# Side-chain swaps in an antibody Fv designed against Gar1

Target, the H/ACA RNA-protein complex component Gar1 from Methanococcaceae (possibly a single domain): MGVIILKKVKLLHRTPKGKLIGITSVQPQINSFVFFKDGKKKIGKIYDIFGPANKPYVKIIPLNDSTAESALKSQEAYISNEDKKRRNKRDSGKRFGKK

Starting Fv: VH: EVQLQQSGAELVKPGASVKLSCTASGFDIDDYEMHWVKQRPEQGLEWIGRIYTEFGDLKYDPKFQGKATITADTSSNTAYLQLSSLTSEDTAVYYCARSFTLDYWGQGTTLTVSS VL: DIVLTQSQKFMSTSVGDRVSVTCKASQNGIFLLAWYQQKPGQSPKALIYSETDRHSGVPDRFTGSGSGTDFTLTISNVQSEDLAEYFCQQDSGNTYTFGGGTKLEIK

A model of the two together, with the target as the first chain:
């Protein structure tokens, strides 16, 4: 029954292709799952991380459009701290030129 | 109008390799995960792996490490599944599916490995 | 890996009935639990994602419920076109796994 501290993300907007853009204060991991404030209802997962290391931007693939809109309305999202994840070793998600 | 169009049925001999394709329309594959799933009547549905096509980021079920190779070509909007060293156990229908929610599926490609 | 068990391999029902397909996980840790419908000769069709959310175009007679290790797909007012095999599927942040399937027959 330890308390898991969820990292808060401020949601900013959606991209033209429907992804959510947020900003946070600590580097999350790609493929981490993202939640509403209750830590139970799911928003989506981290797709890409970019920007300064001390205030990174995150791109989130939402579960669907209505979830994305609800999340934007709340302006808040929360990332679970799952350092033990067995994700693909590739970690070079810093790309741009996409609109 | 999201659609995933898979390549046609294959009849191949044991020991060969095959490359199956899945062409997307109505969306760009570099915006989604593309997944592959194997189906046999007695074994049900088995997840093979997925690719984040924009970055080539891959994940496989350990059972398919060394058997399956997932690639993508964003210029043709097509994902690929290559299967090597084919045996009768590889006889199955193979599906591609989009997104981490598997929201759209291709029609399936039947692979028959027969001597 | 999380093993998903659908204890009923076959179920038989009648038009207008209510039927529940169960899915039990071997352990906690499921992040997303989904349900798929596969009619004879067709590819799987997404029904439910994230335990309870219906995909677009799915009739509201299909309801997902459950959490932790016990999940249920309920079909109310069963229709003849619901003849299919139903699969649960999990994502726990590693590999995806599927339940063994439940074939629903309509009398």
């Amino acid at each position: 029954m330890g308390v898991i501290i969820l990292k808060k993300v401020k949601l900013l907007h959606r991209t033209p292709k429907g992804k959510l853009i947020g900003i946070t204060s600590v580097q999350p991991q790609i493929n981490s799952f993202v939640f509403f404030k209750d830590g139970k209802k799911k928003i989506g997962k981290i797709y890409d991380i970019f920007g300064p290391a001390n205030k990174p931007y995150v791109k989130i693939i939402p579960l669907n459009d209505s979830t994305a809109e609800s999340a934007l309305k709340s302006q808040e999202a929360y990332i679970s701290n799952e350092d033990k994840k067995r994700r693909n070793k590739r970690d070079s998600g810093k790309r741009f030129g996409k609109k | 109008e999201v659609q995933l169009q898979q390549s046609g049925a294959e009849l191949v001999k044991p020991g060969a390799s095959v490359k199956l394709s899945c062409t997307a329309s109505g969306f760009d594959i570099d915006d989604y995960e593309m997944h592959w799933v194997k189906q046999r009547p007695e074994q049900g549905l088995e997840w093979i792996g997925r690719i984040y096509t924009e970055f080539g980021d891959l994940k496989y079920d350990p059972k398919f490490q060394g058997k399956a190779t997932i690639t993508a070509d964003t210029s043709s909007n097509t994902a690929y599944l290559q299967l090597s060293s084919l045996t009768s156990e590889d006889t199955a229908v193979y599906y591609c599916a989009r997104s981490f929610t598997l929201d759209y599926w291709g029609q399936g490609t039947t692979l028959t490995v027969s001597s | 890996d999380i093993v998903l068990t659908q204890s009923q391999k076959f179920m038989s029902t009648s038009v207008g009935d209510r039927v529940s397909v169960t899915c039990k996980a071997s352990q906690n840790g499921i992040f997303l639990l989904a349900w798929y419908q596969q009619k004879p000769g067709q590819s799987p069709k997404a029904l439910i994602y994230s335990e309870t959310d219906r995909h677009s175009g799915v009739p509201d007679r299909f309801t997902g419920s459950g959490s932790g290790t016990d999940f249920t797909l309920t079909i109310s007012n069963v229709q003849s076109e619901d003849l299919a095999e139903y699969f649960c599927q999990q994502d726990s942040g590693n590999t995806y796994t599927f339940g063994g399937g439940t074939k629903l027959e309509i009398k």

The site combines a hydrophobic patch (Gar1 Phe33, Tyr47, Ile61 and Leu63) with several lysines. The starting Fv covers the patch mainly with aromatic and aliphatic side chains, while its acidic residues form salt bridges to Gar1 Lys17, Lys41, Lys42 and Lys45.

All structures, and all gains, losses and neutral effects, are computational estimates rather than measurements. Numbering is sequential along each chain and follows no antibody scheme. Each step modifies the current lead, initially the starting Fv.

## 1. Light-chain F31W and S50Y

Following light-chain F31W and S50Y, the Fv is predicted to bind less tightly. In the current lead, light-chain Phe31 (CDR-L1) rests against Gar1 Phe33 and Phe35 and makes a backbone hydrogen bond to Lys42. Light-chain Ser50 (CDR-L2) grazes Gar1 Lys42 and Leu63. The variant cannot be placed reliably. The larger rings may crowd the interface, but neither swap can be blamed individually, and both are dropped.

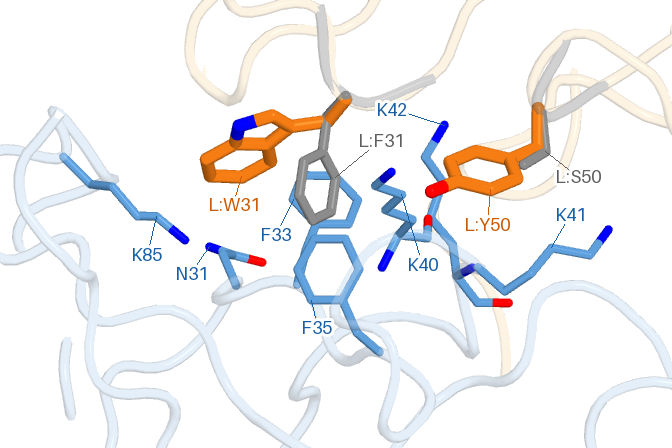
Light-chain F31W and S50Y overlaid on the earlier pose, with old side chains gray, new ones orange, and Gar1 residues including Phe33, Phe35 and Lys42 blue. These views use one predicted model apiece and draw its polar contacts as dashes; the text counts only contacts that most of the models share.

## 2. Heavy-chain R50S

Carrying heavy-chain R50S, the modelled complex appears less stable than the current lead. Arg50, in CDR-H2, only brushes Gar1 Asn31, yet the serine variant has no dependable binding mode. So slight a contact does not explain the loss; arginine may instead support neighbouring binder loops. It stays.

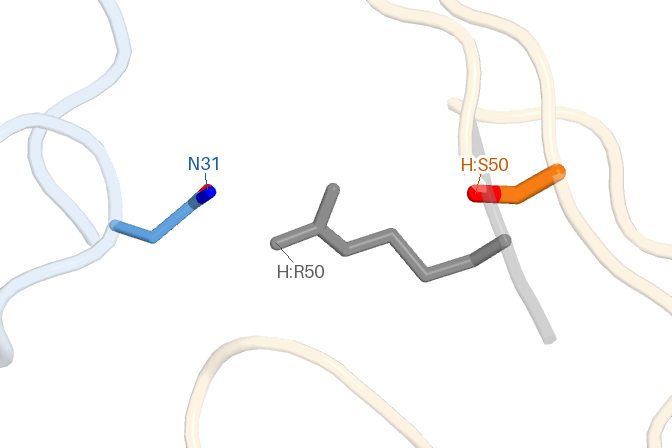
Heavy-chain R50S beside Gar1 Asn31.

## 3. Heavy-chain L58H

With heavy-chain L58H, predicted binding is about the same as for the current lead. Neither leucine nor histidine at this CDR-H2 position makes a persistent contact with Gar1, which fits the neutral result. Leucine is kept.

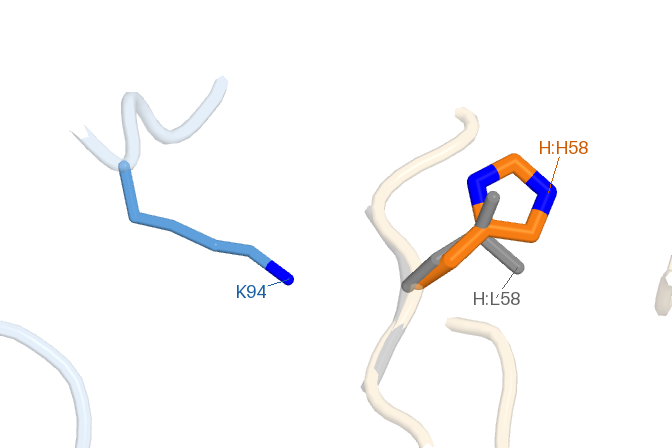
Heavy-chain L58H and Gar1 Lys94, with the earlier binder overlaid on the new pose.

## 4. Heavy-chain L58T and light-chain F31L

Following heavy-chain L58T and light-chain F31L, the Fv is expected to bind less tightly. Its placement becomes uncertain. Heavy-chain Leu58 has no lasting contact to lose, so removing the light-chain ring from Gar1 Phe33 and Phe35 is the likelier cause, although the swaps are not tested separately. Neither is retained.

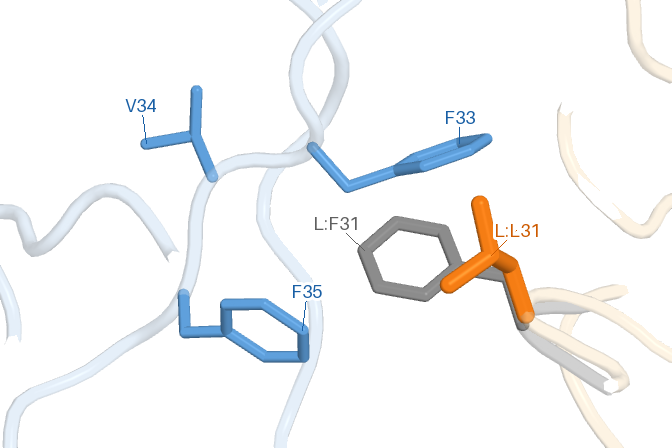
Light-chain F31L overlaid on the earlier pose, with Gar1 Phe33, Val34 and Phe35.

## 5. Light-chain S50W

Carrying light-chain S50W, the computed complex appears less stable than the current lead. Serine fits beside Gar1 Lys42 and Leu63 with minimal contact, whereas tryptophan yields no trustworthy pose. Together with step 1, this suggests too little room for a large ring. Serine remains.

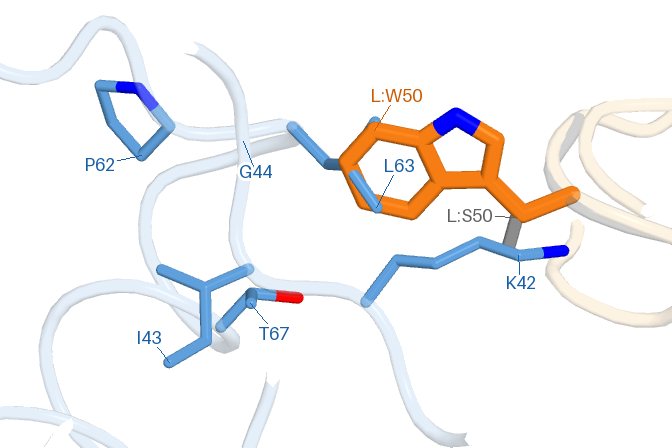
Light-chain S50W overlaid on the earlier pose, near Gar1 Lys42, Pro62 and Leu63.

## 6. Heavy-chain D28W

With heavy-chain D28W, predicted binding is looser. Asp28, in CDR-H1, forms a salt bridge with Gar1 Lys17, and the variant's own contacts cannot be assigned reliably. Trading a complementary charge for a bulky neutral ring plausibly accounts for the loss. The swap is discarded.

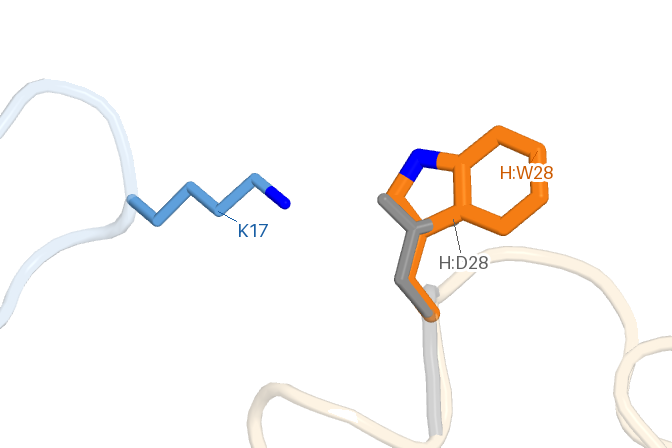
Heavy-chain D28W overlaid on the earlier pose, with Gar1 Lys17.

## 7. Heavy-chain R50M

Following heavy-chain R50M, the Fv is predicted to bind less tightly. Methionine preserves much of arginine's length, but like serine it leaves the pose unresolved. The marginal contact with Gar1 Asn31 again explains little. The two results suggest that arginine's charge or hydrogen bonding matters, and it is retained.

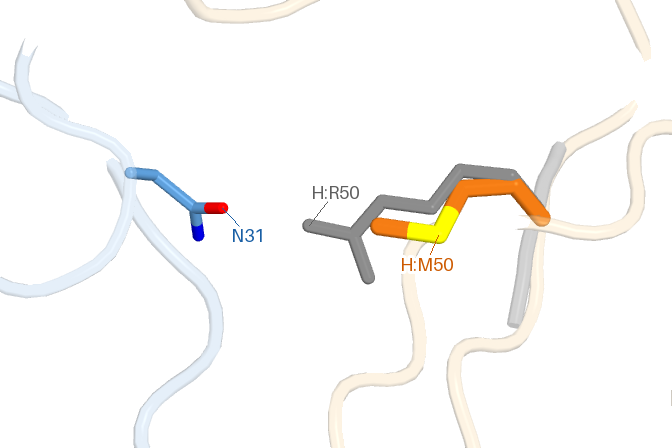
Heavy-chain R50M overlaid on the earlier pose, with Gar1 Asn31.

## 8. Heavy-chain K59S and light-chain Y49K

Carrying heavy-chain K59S and light-chain Y49K, the modelled complex appears less stable than the current lead. Heavy-chain Lys59 (CDR-H2) only skims Gar1 Arg87, while light-chain Tyr49, a framework residue, lies against Gar1 Leu63 and Asn64 and hydrogen-bonds to the latter. The variant has no well-defined pose. Loss of the tyrosine probably matters more, though it is not isolated. Both swaps are dropped.

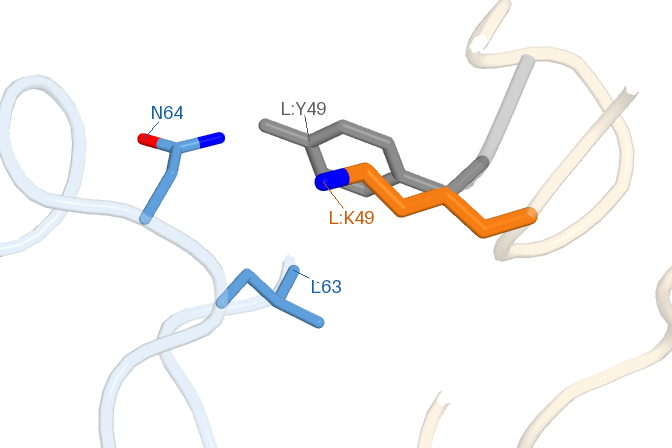
Light-chain Y49K with Gar1 Leu63 and Asn64.

## 9. Heavy-chain F55Q and light-chain N94E

With heavy-chain F55Q and light-chain N94E, predicted binding roughly matches the current lead. Heavy-chain Phe55 (CDR-H2) sits against Gar1 Tyr47 and Asp48; glutamine replaces that packing with a hydrogen bond to Asp48. Light-chain position 94 (CDR-L3) has no consistent contact before or after. The pose shifts, and light-chain Asp91 leaves Gar1 Phe33. The gains and losses may offset each other, and the current lead is unchanged.

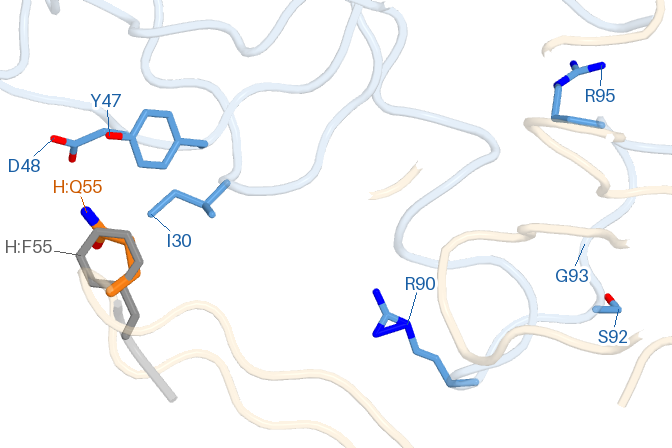
Heavy-chain F55Q with Gar1 residues including Tyr47 and Asp48.

## 10. Heavy-chain F100I and T101I

Following heavy-chain F100I and T101I, the Fv is expected to bind more tightly. In CDR-H3, Ile100 keeps phenylalanine's contacts with Gar1 Lys45, Ile61 and Leu63. Heavy-chain Ile101 settles against Gar1 Leu63, which threonine scarcely reaches.

The pose shifts, bringing heavy-chain Tyr52, Thr53 and Thr74 against Gar1 Ile61, Phe96 and Lys99, respectively. Two branched aliphatic side chains may fit the hydrophobic patch better, although this step cannot apportion credit. The variant becomes the current lead.

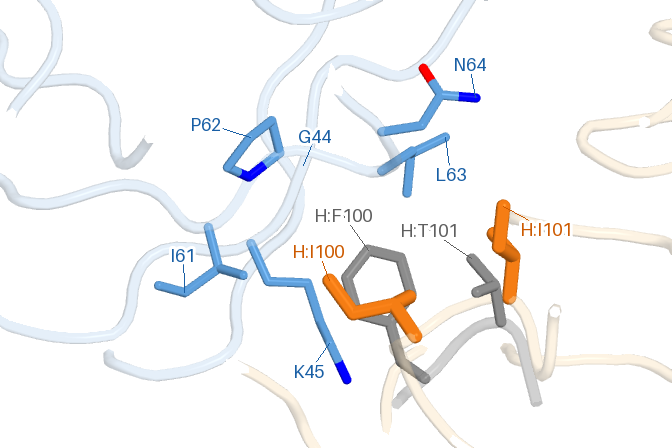
Heavy-chain F100I and T101I near Gar1 Lys45, Ile61, Leu63 and Asn64.

## 11. Light-chain F31K

Carrying light-chain F31K, the computed complex appears more stable than the current lead. Lysine preserves the packing against Gar1 Phe33 and the backbone hydrogen bond to Lys42, and adds a salt bridge to Gar1 Asp83. Meanwhile, heavy-chain Ile51 and Thr53 leave Gar1 Phe96, and heavy-chain Thr74 leaves Gar1 Lys99.

Lysine's hydrocarbon stem apparently substitutes for the ring, while its tip supplies a charge that the tryptophan and leucine of steps 1 and 4 lack. The swap is carried forward.

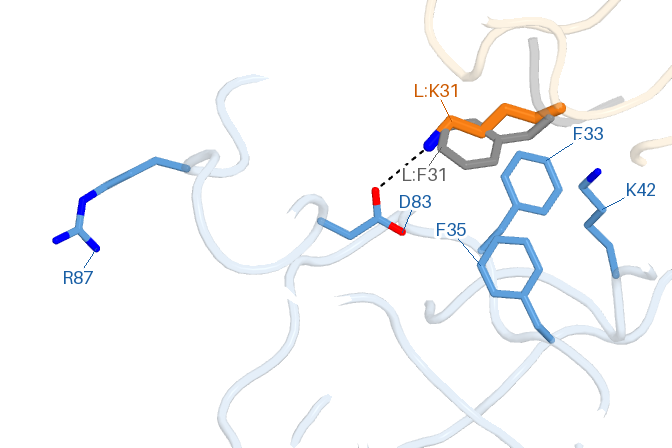
Light-chain F31K near Gar1 Phe33, Lys42 and Asp83.

## 12. Heavy-chain I100F

With heavy-chain I100F, predicted binding is looser. The restored phenylalanine contacts Gar1 Lys45, Ile61 and Leu63, as isoleucine does, and also reaches Phe33. However, light-chain Ser50 and Thr52 lose their hydrogen bonds to Gar1 Lys41. The larger ring may gain local packing at the expense of the light chain's fit. Isoleucine stays.

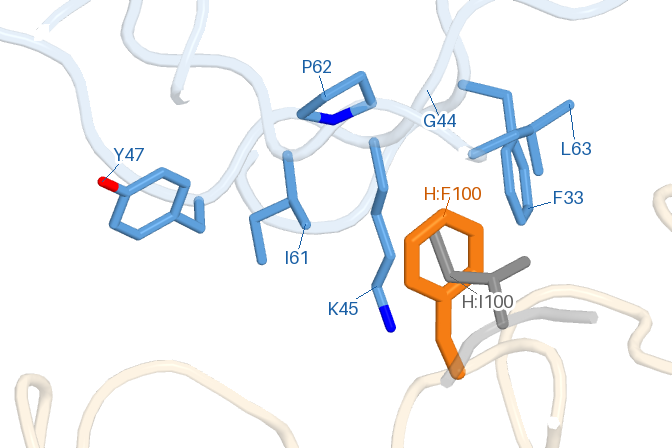
Heavy-chain I100F near Gar1 Phe33, Lys45, Ile61 and Leu63.

## 13. Light-chain L32F and Y49D

Following light-chain L32F and Y49D, the Fv is predicted to bind far less tightly. Light-chain Leu32 (CDR-L1) nestles among Gar1 Phe33, Lys42 and Leu63, and light-chain Tyr49 covers Gar1 Leu63 and Asn64. No reliable pose emerges for the variant. Phenylalanine may overfill the first site while aspartate strips hydrophobic cover from the second, but their shares are unknown. Neither is kept.

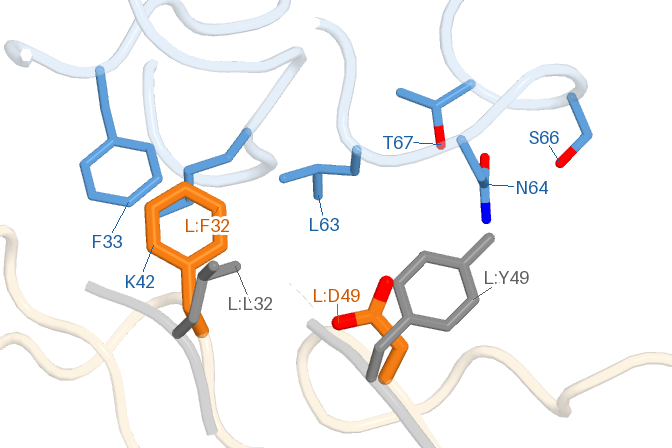
Light-chain L32F and Y49D overlaid on the earlier pose, near Gar1 Phe33, Lys42, Leu63 and Asn64.

## 14. Heavy-chain I101T

Carrying heavy-chain I101T, the modelled complex appears less stable than the current lead. Both residues lie against Gar1 Leu63, so the contacts alone do not explain the difference; the nonpolar isoleucine presumably suits that leucine better, and it is retained. Together with step 12, this reversal indicates that both CDR-H3 isoleucines contribute.

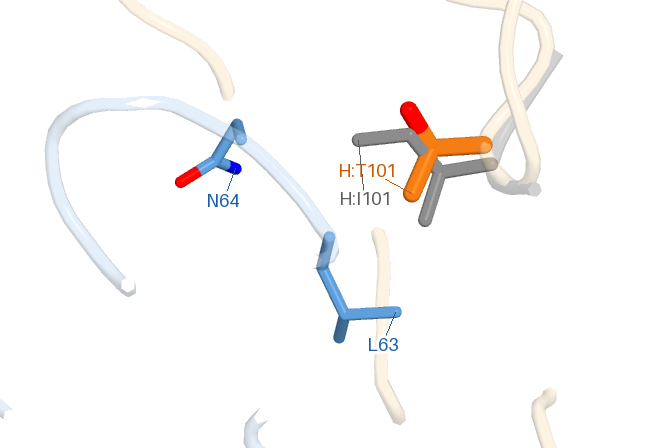
Heavy-chain I101T with Gar1 Leu63 and Asn64.

## 15. Heavy-chain Y52H

With heavy-chain Y52H, predicted binding is tighter. Histidine keeps tyrosine's packing against Gar1 Tyr47 and Ile61. Nearby, heavy-chain Glu54 gains a salt bridge to Gar1 Lys19, and heavy-chain Phe55 gains contacts with Gar1 Lys19 and Lys59. Heavy-chain Asp28 loses its salt bridge to Gar1 Lys17. The smaller ring may let CDR-H2 sit closer to the target. The swap is adopted.

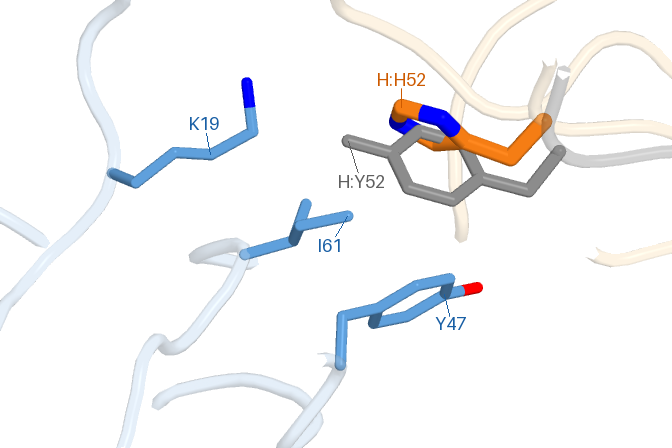
Heavy-chain Y52H with Gar1 Lys19, Tyr47 and Ile61.

## Final design and site preferences

The best design carries heavy-chain Y52H, F100I and T101I with light-chain F31K. It is predicted to bind far better than the starting Fv, although confidence in its modelled interface is moderate.

Final Fv: VH: EVQLQQSGAELVKPGASVKLSCTASGFDIDDYEMHWVKQRPEQGLEWIGRIHTEFGDLKYDPKFQGKATITADTSSNTAYLQLSSLTSEDTAVYYCARSIILDYWGQGTTLTVSS VL: DIVLTQSQKFMSTSVGDRVSVTCKASQNGIKLLAWYQQKPGQSPKALIYSETDRHSGVPDRFTGSGSGTDFTLTISNVQSEDLAEYFCQQDSGNTYTFGGGTKLEIK

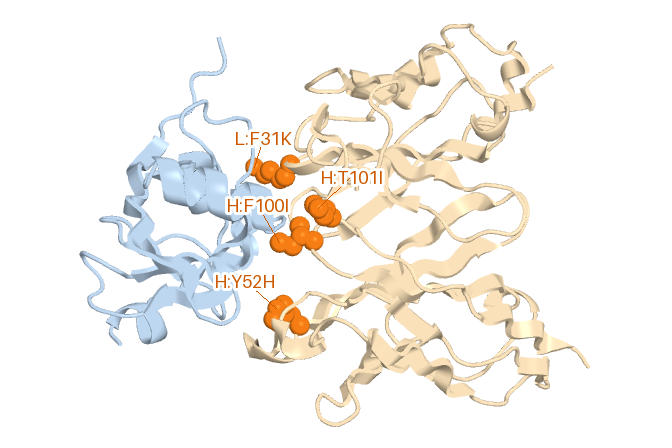
The whole final complex, with Gar1 pale blue, the Fv pale orange and side chains that differ from the start as orange spheres.

The predictions favor aliphatic packing around Gar1 Ile61 and Leu63, supplied by isoleucines at heavy-chain positions 100 and 101. Light-chain Leu32 and Tyr49 complete this core and appear worth keeping, though each is changed only alongside another swap. Against Gar1 Tyr47, heavy-chain position 52 does better with histidine than with tyrosine.

Around the core, the models favor complementary charges. Heavy-chain Asp30, Asp31, Glu33 and Glu54 and light-chain Asp53 pair with Gar1 Lys17, Lys19, Lys41 and Lys45. Despite this basic surface, lysine is preferred at light-chain position 31, where it can both lie along Gar1 Phe33 and reach Asp83.

The predictions argue against large rings at light-chain position 50, tryptophan at heavy-chain position 28, phenylalanine at heavy-chain position 100, and serine or methionine in place of heavy-chain Arg50. They disfavor most strongly the combination of phenylalanine at light-chain position 32 with aspartate at position 49.